The target, a DUF2577 domain-containing protein from Peptostreptococcaceae: MKDNNPMLELAALIEGLIKDAKEEEVFLGEVKSGYPNLKIKFKDIILEKENLLISSLVKDRLDKKPMYKNDYKYEIKTGDTVVMLARGDKFVIIDKVVSI

The starting binder, a nanobody of 126 residues: EVQLLESGGGLVQAGDSLRLSCAASGRTLSILAMGWFRQAPGKEREFVAAINIYSRSTYYADSVKGRFTISRDNAKNTVYLQMNSLKPEDTAIYYCAASSKGPLSRAPRPSFYDYWGQGTQVTVSS

Structure prediction before any mutation:
């Protein structure tokens, strides 16, 4: 049954969005094995290839060869922290995070 | 060392609704997915529904699509099975199960699950 009060309908929608926003949406993981054989500790679980995706931009950075021997190389290695989103059957690695 | 405790089973009439709950305790940080199976007398255990507790992605058996809804609480320790438009063929012991594995494409397989509850009886009379 539909209420005829659009402010009540709007209030219910807003309440639902606030409730959803309180849930954890972004997750951190600790790298236990670096790219390309990624293993990510997340809570009490080791996430492996079948649990993981990475963004194409991150993958391109990981696969890019340095022009000069001492040039910076983007890596994801043991001890790094990664930020992830949970989508479908996968955790999607968005990037690693570092101290500034 | 995860314990699963089902509740909410009982005797209802065809067309009624019933809500099952499954509370996980112990080392719950090892869980990525939870689901429900059922077993009628003389039949094999049958997959019903599963949820990835972080993404909320769900997967249903064809026999229950549109009638049953799996969900979970904000703390990710309890899952629910809302069963609407119940039929006598839904009569079974319903088992909660939990898995440390993420791919729900494997959720219909009992071997996907590491932990199982004791079951709760659902009886639907005509």
């Amino acid at each position: 049954m539909k209420d005829n009060n659009p402010m009540l309908e709007l209030a219910a929608l807003i309440e639902g969005l606030i409730k959803d926003a309180k849930e954890e949406e972004v997750f951190l993981g600790e790298v236990k094995s670096g790219y390309p054989n990624l293993k990510i500790k997340f809570k009490d679980i080791i996430l492996e290839k079948e649990n993981l995706l990475i963004s194409s931009l991150v993958k391109d950075r990981l696969d890019k060869k340095p022009m000069y021997k001492n040039d910076y190389k983007y890596e994801i290695k043991t001890g790094d922290t990664v930020v992830m989103l949970a989508r479908g059957d996968k955790f999607v690695i968005i990037d690693k995070v570092v101290s500034i | 060392e995860v314990q699963l405790l089902e509740s909410g089973g009982g005797l209802v009439q065809a067309g009624d609704s019933l809500r099952l709950s499954c509370a996980a305790s112990g080392r719950t940080l090892s869980i990525l997915a939870m689901g429900w199976f059922r077993q009628a007398p003389g039949k094999e255990r049958e997959f019903v529904a599963a949820i990835n507790i972080y993404s909320r992605s769900t997967y249903y058996a064809d026999s229950v699509k549109g009638r049953f809804t799996i969900s979970r609480d904000n703390a990710k320790n309890t899952v629910y099975l809302q069963m609407n438009s119940l039929k006598p063929e839904d009569t079974a012991i319903y088992y909660c199960a939990a898995s440390s594995k993420g791919p729900l494409s494997r959720a219909p397989r009992p071997s996907f699950y590491d932990y199982w509850g004791q079951g709760t009886q659902v009886t639907v009379s005509s």

The site centered on the target's strand residues F27, F42, I45 and F91, which offered a nonpolar surface. Around them lay loops rich in charge, including E23, K43, D44, E50 and the turn at G88 and D89. The nanobody approached with all three of its binding loops, CDR1, CDR2 and CDR3, and a little of its framework. Numbering here runs sequentially along each chain and follows no antibody scheme.

All structures and binding effects below came from computation, not experiment. Each variant was compared with the parent sequence, meaning the best design up to that point.

The first variant swapped S to F at position 30 in CDR1, where the serine only grazed the target's D44 and I45. Predicted affinity decreased, and the parent sequence stayed. The variant had no reliable pose, so its contacts could not be read, but a large ring may have been hard to fit so close to the D44 loop.

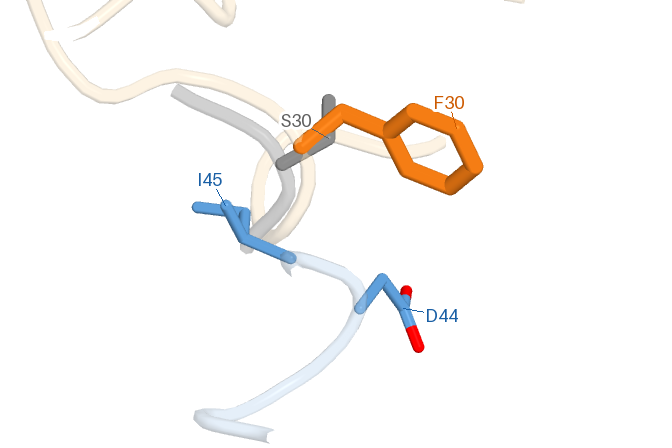
S to F at position 30 beside the target's D44 and I45, with the old side chain in gray, the new one in orange and target residues in blue. In every panel, a dashed line is a polar contact in that particular model; a bond that most other predictions lack is treated as absent in the text.

Three CDR2 swaps came next: N to Q at position 52, Y to R at 54 and S to R at 55. N52 had brushed the target's G88 and D89, while Y54 lay against F27, F42, K43 and F91. S55 had nestled against A86, R87 and G88, hydrogen bonding to the G88 backbone. The variant underperformed in silico and could not be placed with confidence. Trading an aromatic ring for a charge on a largely nonpolar patch was a plausible cost, though no single swap could be blamed.

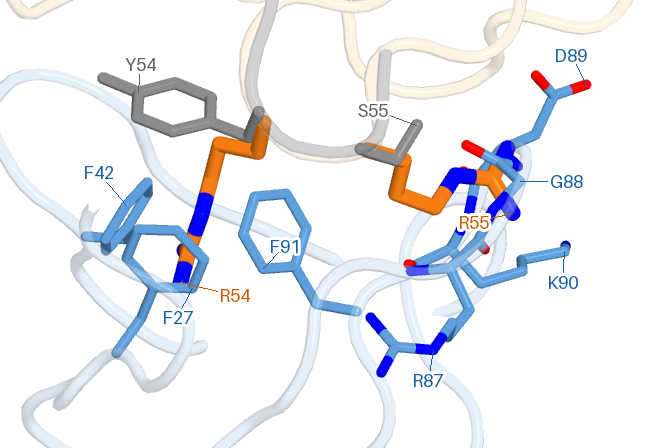
The arginine swaps at 54 and 55, laid onto the parent's pose near the target's F27, F42, F91 and R87 to K90.

N to L at position 52 was then tried alone, replacing the asparagine that skimmed the target's G88 and D89. Computed binding went up sharply, and this became the parent sequence. The leucine packed against D89, perhaps covering the turn without the cost of shielding a polar amide from water. Contacts also shifted elsewhere. The binder's R27 settled against D44, R56 paired with E25, and N74 hydrogen bonded to E23, while L104 lost its backbone hydrogen bond to D89 and R106 its salt bridge to E50. The gain may therefore have reflected a broader resettling too.

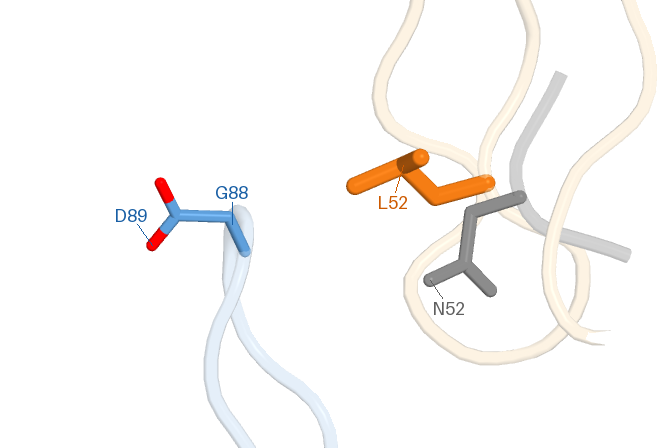
N to L at position 52, next to the target's G88 and D89.

Another variant swapped S to M at position 55, where the serine touched the target's A86, R87 and G88 and hydrogen bonded to the G88 backbone. Predicted affinity fell. Methionine reached further, adding D89, K90 and F91, but the hydrogen bond was gone and the binder's S57 no longer rested on G88. A small, well-placed hydroxyl apparently served this turn better than a wider spread of contacts.

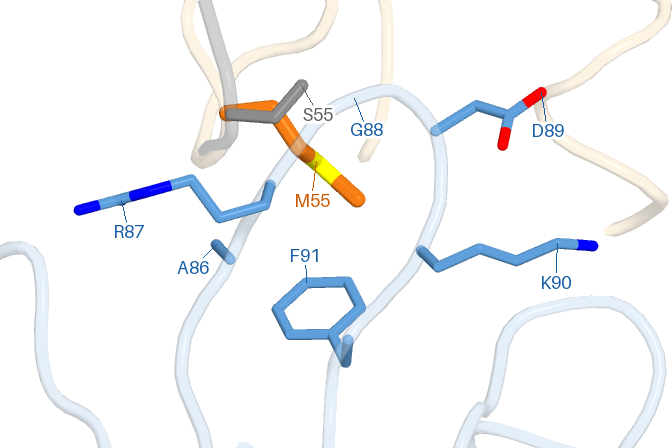
S to M at position 55, along the target's A86 to F91.

A to P at position 33, L to N at 52 and S to D at 111 went in together. Of the old residues, only L52 had a steady contact, with the target's D89. This variant underperformed badly in silico and gave no dependable pose. Undoing the leucine probably accounted for some of that, although the proline's restricted backbone or the new charge could have contributed.

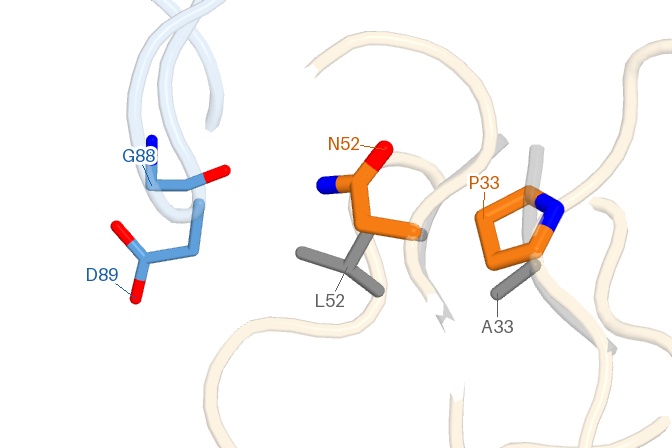
A to P at 33 and L to N at 52, laid onto the parent's pose by the target's G88 and D89.

The next combination was L to N at position 52, I to A at 53 and S to Y at 57. L52 had leaned on the target's D89 and S57 on G88, while I53 had no regular partner. Computed binding dropped steeply, with no trustworthy pose to inspect. The result again fit a preference for leucine over asparagine at 52, but left the other two swaps untested on their own.

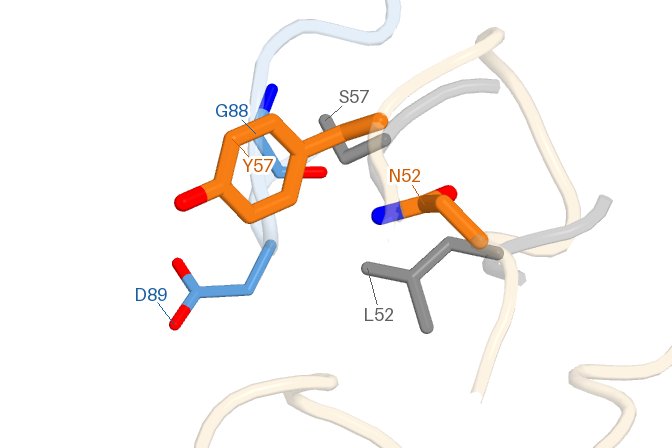
L to N at 52 and S to Y at 57, overlaid on the parent's pose near the target's G88 and D89.

In CDR1, L to S at position 29 removed a side chain that lay against the target's K43 and D44. Predicted affinity was essentially unchanged, so the parent kept its leucine. The serine formed a hydrogen bond to D44, which may have made up for the lost packing. Beside a charged loop, either kind of contact seemed workable.

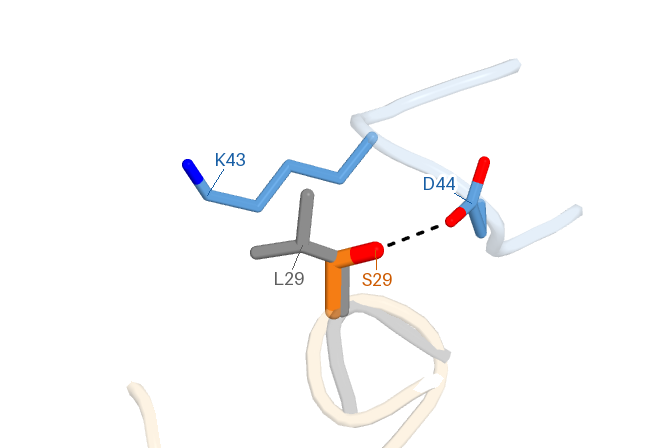
L to S at position 29, facing the target's K43 and D44.

S to L at position 57 changed a CDR2 residue resting on the target's G88. The variant performed about as well as the parent in silico and was not adopted. Leucine touched the same glycine and gained no other partner, suggesting that the extra bulk had room but little to do.

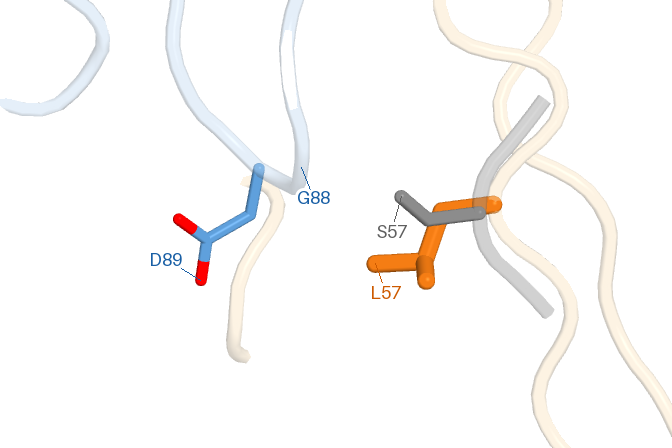
S to L at position 57, near the target's G88 and D89.

A further variant combined L to M at position 29, L to V at 52 and Y to F at 54. The two leucines had contacted the target's K43 and D44, and D89, respectively, and the tyrosine lay among F27, F42, K43, I45 and F91. Computed binding went down a long way, and the pose was uncertain. Valine's shorter reach or the missing tyrosine hydroxyl might have mattered. Conservative as each swap looked, the set was poorly tolerated.

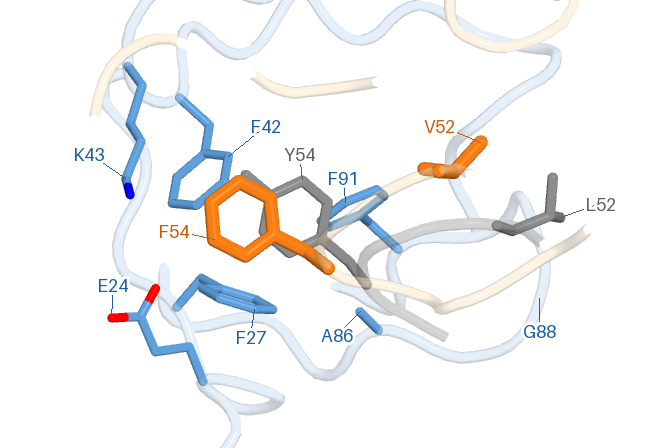
L to V at 52 and Y to F at 54, with target residues including F27, F42, K43 and F91.

Then came L to Y at position 32, S to N at 57 and L to I at 104. L32 had covered the target's I45 and F91, and S57 touched G88. In CDR3, L104 packed against N51 and D89 and made a backbone hydrogen bond to N51. Predicted affinity decreased greatly, and no convincing pose emerged. Tyrosine may have crowded the nonpolar patch, or isoleucine's branch near the backbone may have disturbed CDR3.

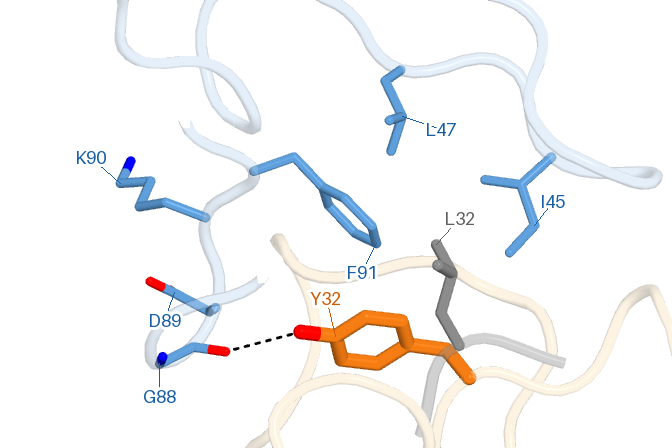
L to Y at position 32, near the target's I45, L47 and G88 to F91.

L to I at position 32 was grouped with Y to H at 59 and S to D at 105. The leucine had spanned the target's I45 and F91, while Y59 lightly touched G88 and D89, and S105 grazed D89. Computed binding went down. I32 kept I45 but lost F91, H59 had no steady contact, and the binder's N74 lost its hydrogen bond to E23. D105 pressed against D89, bringing two negative charges together. That repulsion and the thinner packing were both credible causes.

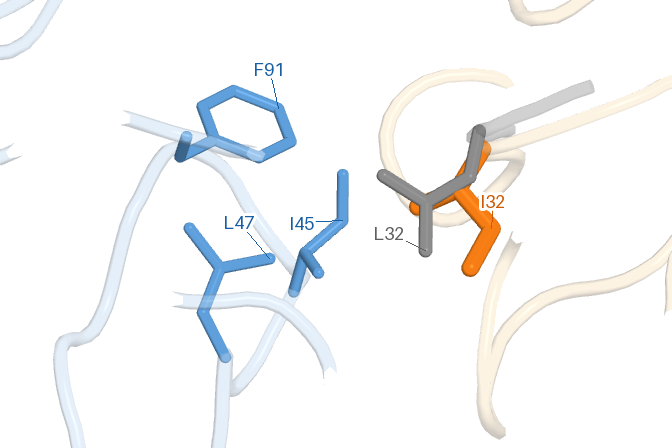
L to I at position 32, with the target's I45, L47 and F91.

The following variant carried L to F at position 29, L to M at 52 and Y to L at 59. These residues had met the target at K43 and D44, at D89, and faintly at G88 and D89, respectively. It underperformed by a wide margin in silico. F29 and M52 kept their partners, while L59 made no lasting contact. Further off, the binder's G102 and L104 lost their backbone hydrogen bonds to N51, and L104 stopped packing there, bonding to D89 instead. That shift in CDR3 may explain the decline, though it could not be traced to one swap.

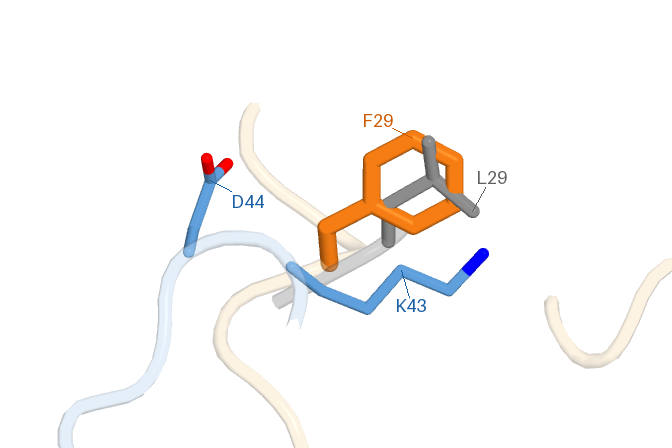
L to F at position 29, beside the target's K43 and D44.

Next were L to I at position 29, S to K at 100 and L to V at 104. L29 had sat against the target's K43 and D44, S100 just reached I45, and L104 engaged N51 and D89. Predicted affinity fell heavily, and the binder could not be positioned reliably. A long, charged lysine near I45 or a shorter side chain at 104 could each have been unwelcome, but there were no contacts to check.

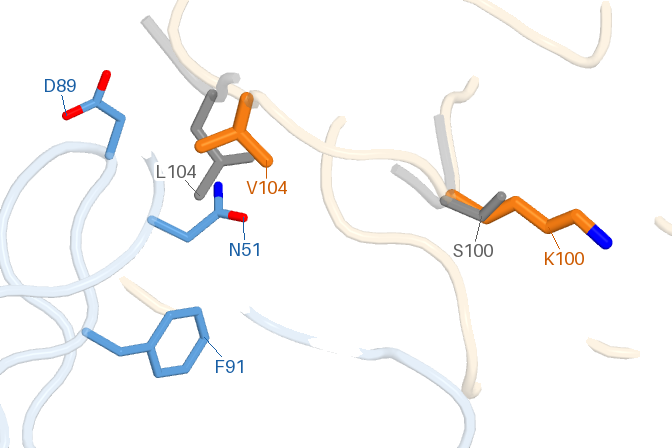
S to K at 100 and L to V at 104, near the target's N51, D89 and F91.

R to K at position 56 replaced an arginine that lay on the target's E23 and formed a salt bridge with E25. Computed binding held level, and the arginine stayed. Lysine made its own salt bridge with E23, so this acidic stretch seemed to accept either positive side chain.

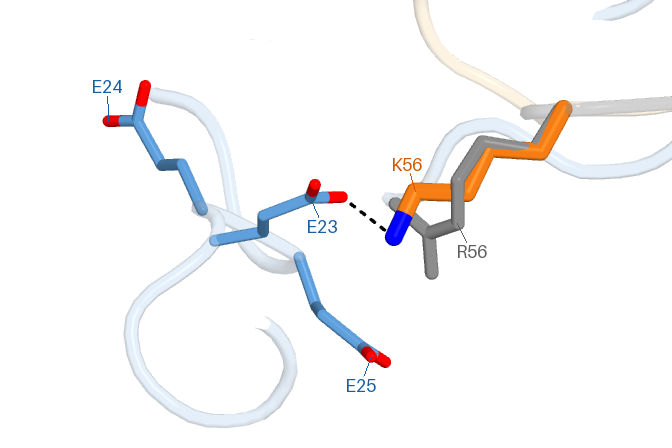
R to K at position 56, alongside the target's E23, E24 and E25.

P to E at position 110 altered a CDR3 residue with no steady target contact. Predicted affinity stayed about the same, and the parent sequence was retained. The glutamate found no partner either, as might be expected away from the interface.

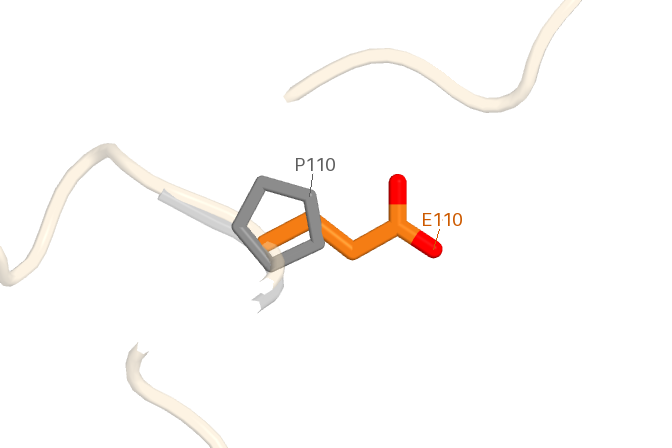
P to E at position 110, with no target residue close enough to draw.

I to W at position 53 was then combined with S to L at 57 and P to E at 110. Only S57 had been in steady contact, with the target's G88. The variant outperformed the parent in silico and replaced it, carrying all three swaps forward. L57 rested on G88, while W53 and E110 had no stable partners. The framework's R72 gained a salt bridge with E23, and N74 lost its hydrogen bond there. Because the swaps at 57 and 110 had each been neutral, the tryptophan or the combination may have adjusted how CDR2 sat. The contacts did not settle it.

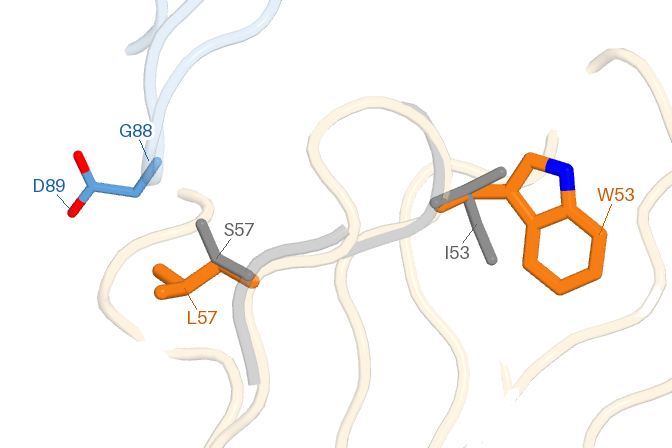
I to W at 53 and S to L at 57, near the target's G88 and D89.

On this new parent, one variant made L to F at position 29, S to T at 30 and R to L at 56. L29 had packed against the target's K43 and D44, with a backbone-to-backbone hydrogen bond to D44. S30 touched D44, and R56 lay on E23. Computed binding went down markedly. F29 kept only its packing on D44, T30 and L56 made glancing contacts, and the binder's R72 lost its salt bridge to E23. The hold on the D44 loop and on the acidic stretch both seemed to loosen.

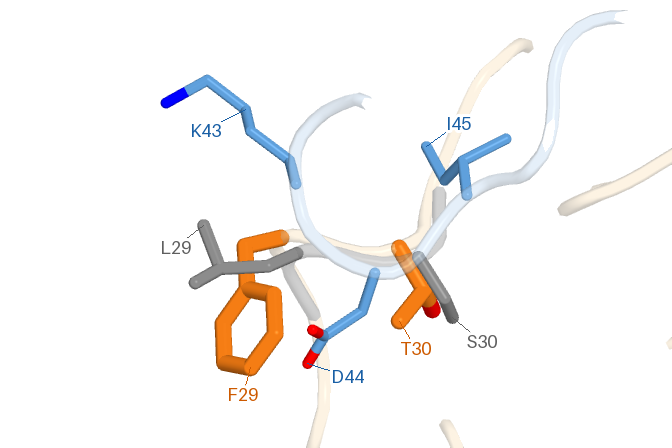
L to F at 29 and S to T at 30, by the target's K43, D44 and I45.

R to Y at position 27 replaced a CDR1 arginine that by then only brushed the target's D44. Predicted affinity decreased. Tyrosine made no steady contact, and with so little packing lost, the likelier cost was the removal of a positive charge near the aspartate.

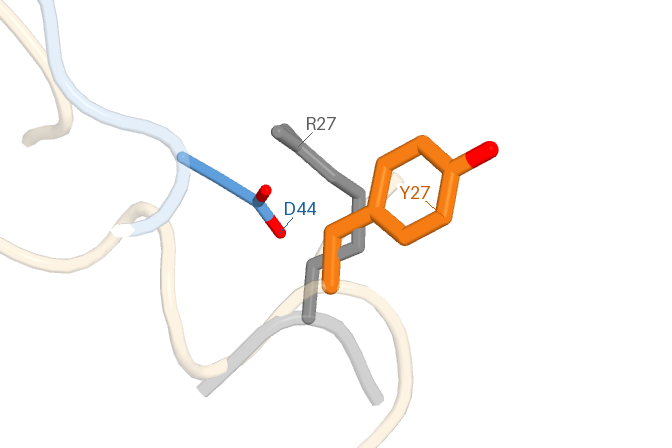
R to Y at position 27, near the target's D44.

The best design overall carried four swaps: N to L at position 52, I to W at 53, S to L at 57 and P to E at 110. It far outperformed the starting nanobody in silico, with a moderately confident predicted interface.

Its sequence: EVQLLESGGGLVQAGDSLRLSCAASGRTLSILAMGWFRQAPGKEREFVAAILWYSRLTYYADSVKGRFTISRDNAKNTVYLQMNSLKPEDTAIYYCAASSKGPLSRAPRESFYDYWGQGTQVTVSS

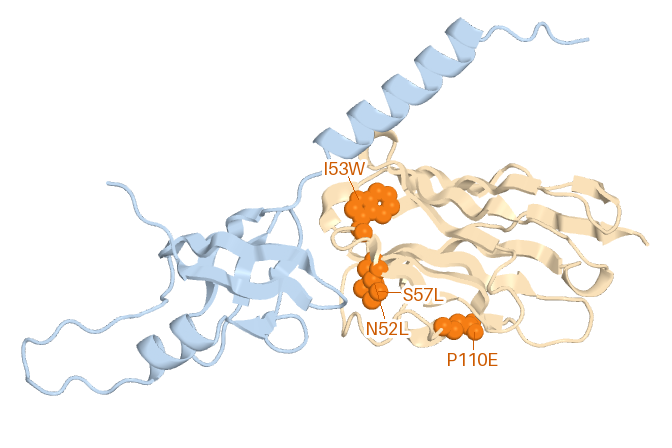
The final complex, with the target in pale blue, the binder in pale orange and the side chains that differ from the start as orange spheres.

For this target, the predictions favor nonpolar cover over the strands and a close fit around the G88 turn. The binder's Y54 lay over F27, F42, K43 and F91, and L32 over I45 and F91. Every variant that changed either lost predicted affinity, though always alongside other swaps. The clearest preferences were leucine at 52, against the target's D89, and a small hydrogen-bonding serine at 55, at the G88 backbone. Binder position 57 accepted serine or leucine, and 29 accepted leucine or serine.

Around the rim, the predictions favor complementary charge: arginine at binder position 27 near the target's D44, arginine or lysine at 56 near E23, and the framework's R72 and D73 paired with the target's E23 and K19. They also appear to favor keeping the backbone of the binder's G102 and L104 bonded to the target's N51. They argue against a bulky ring at binder position 30, long side chains at 55 and, more tentatively, a negative charge beside the target's D89.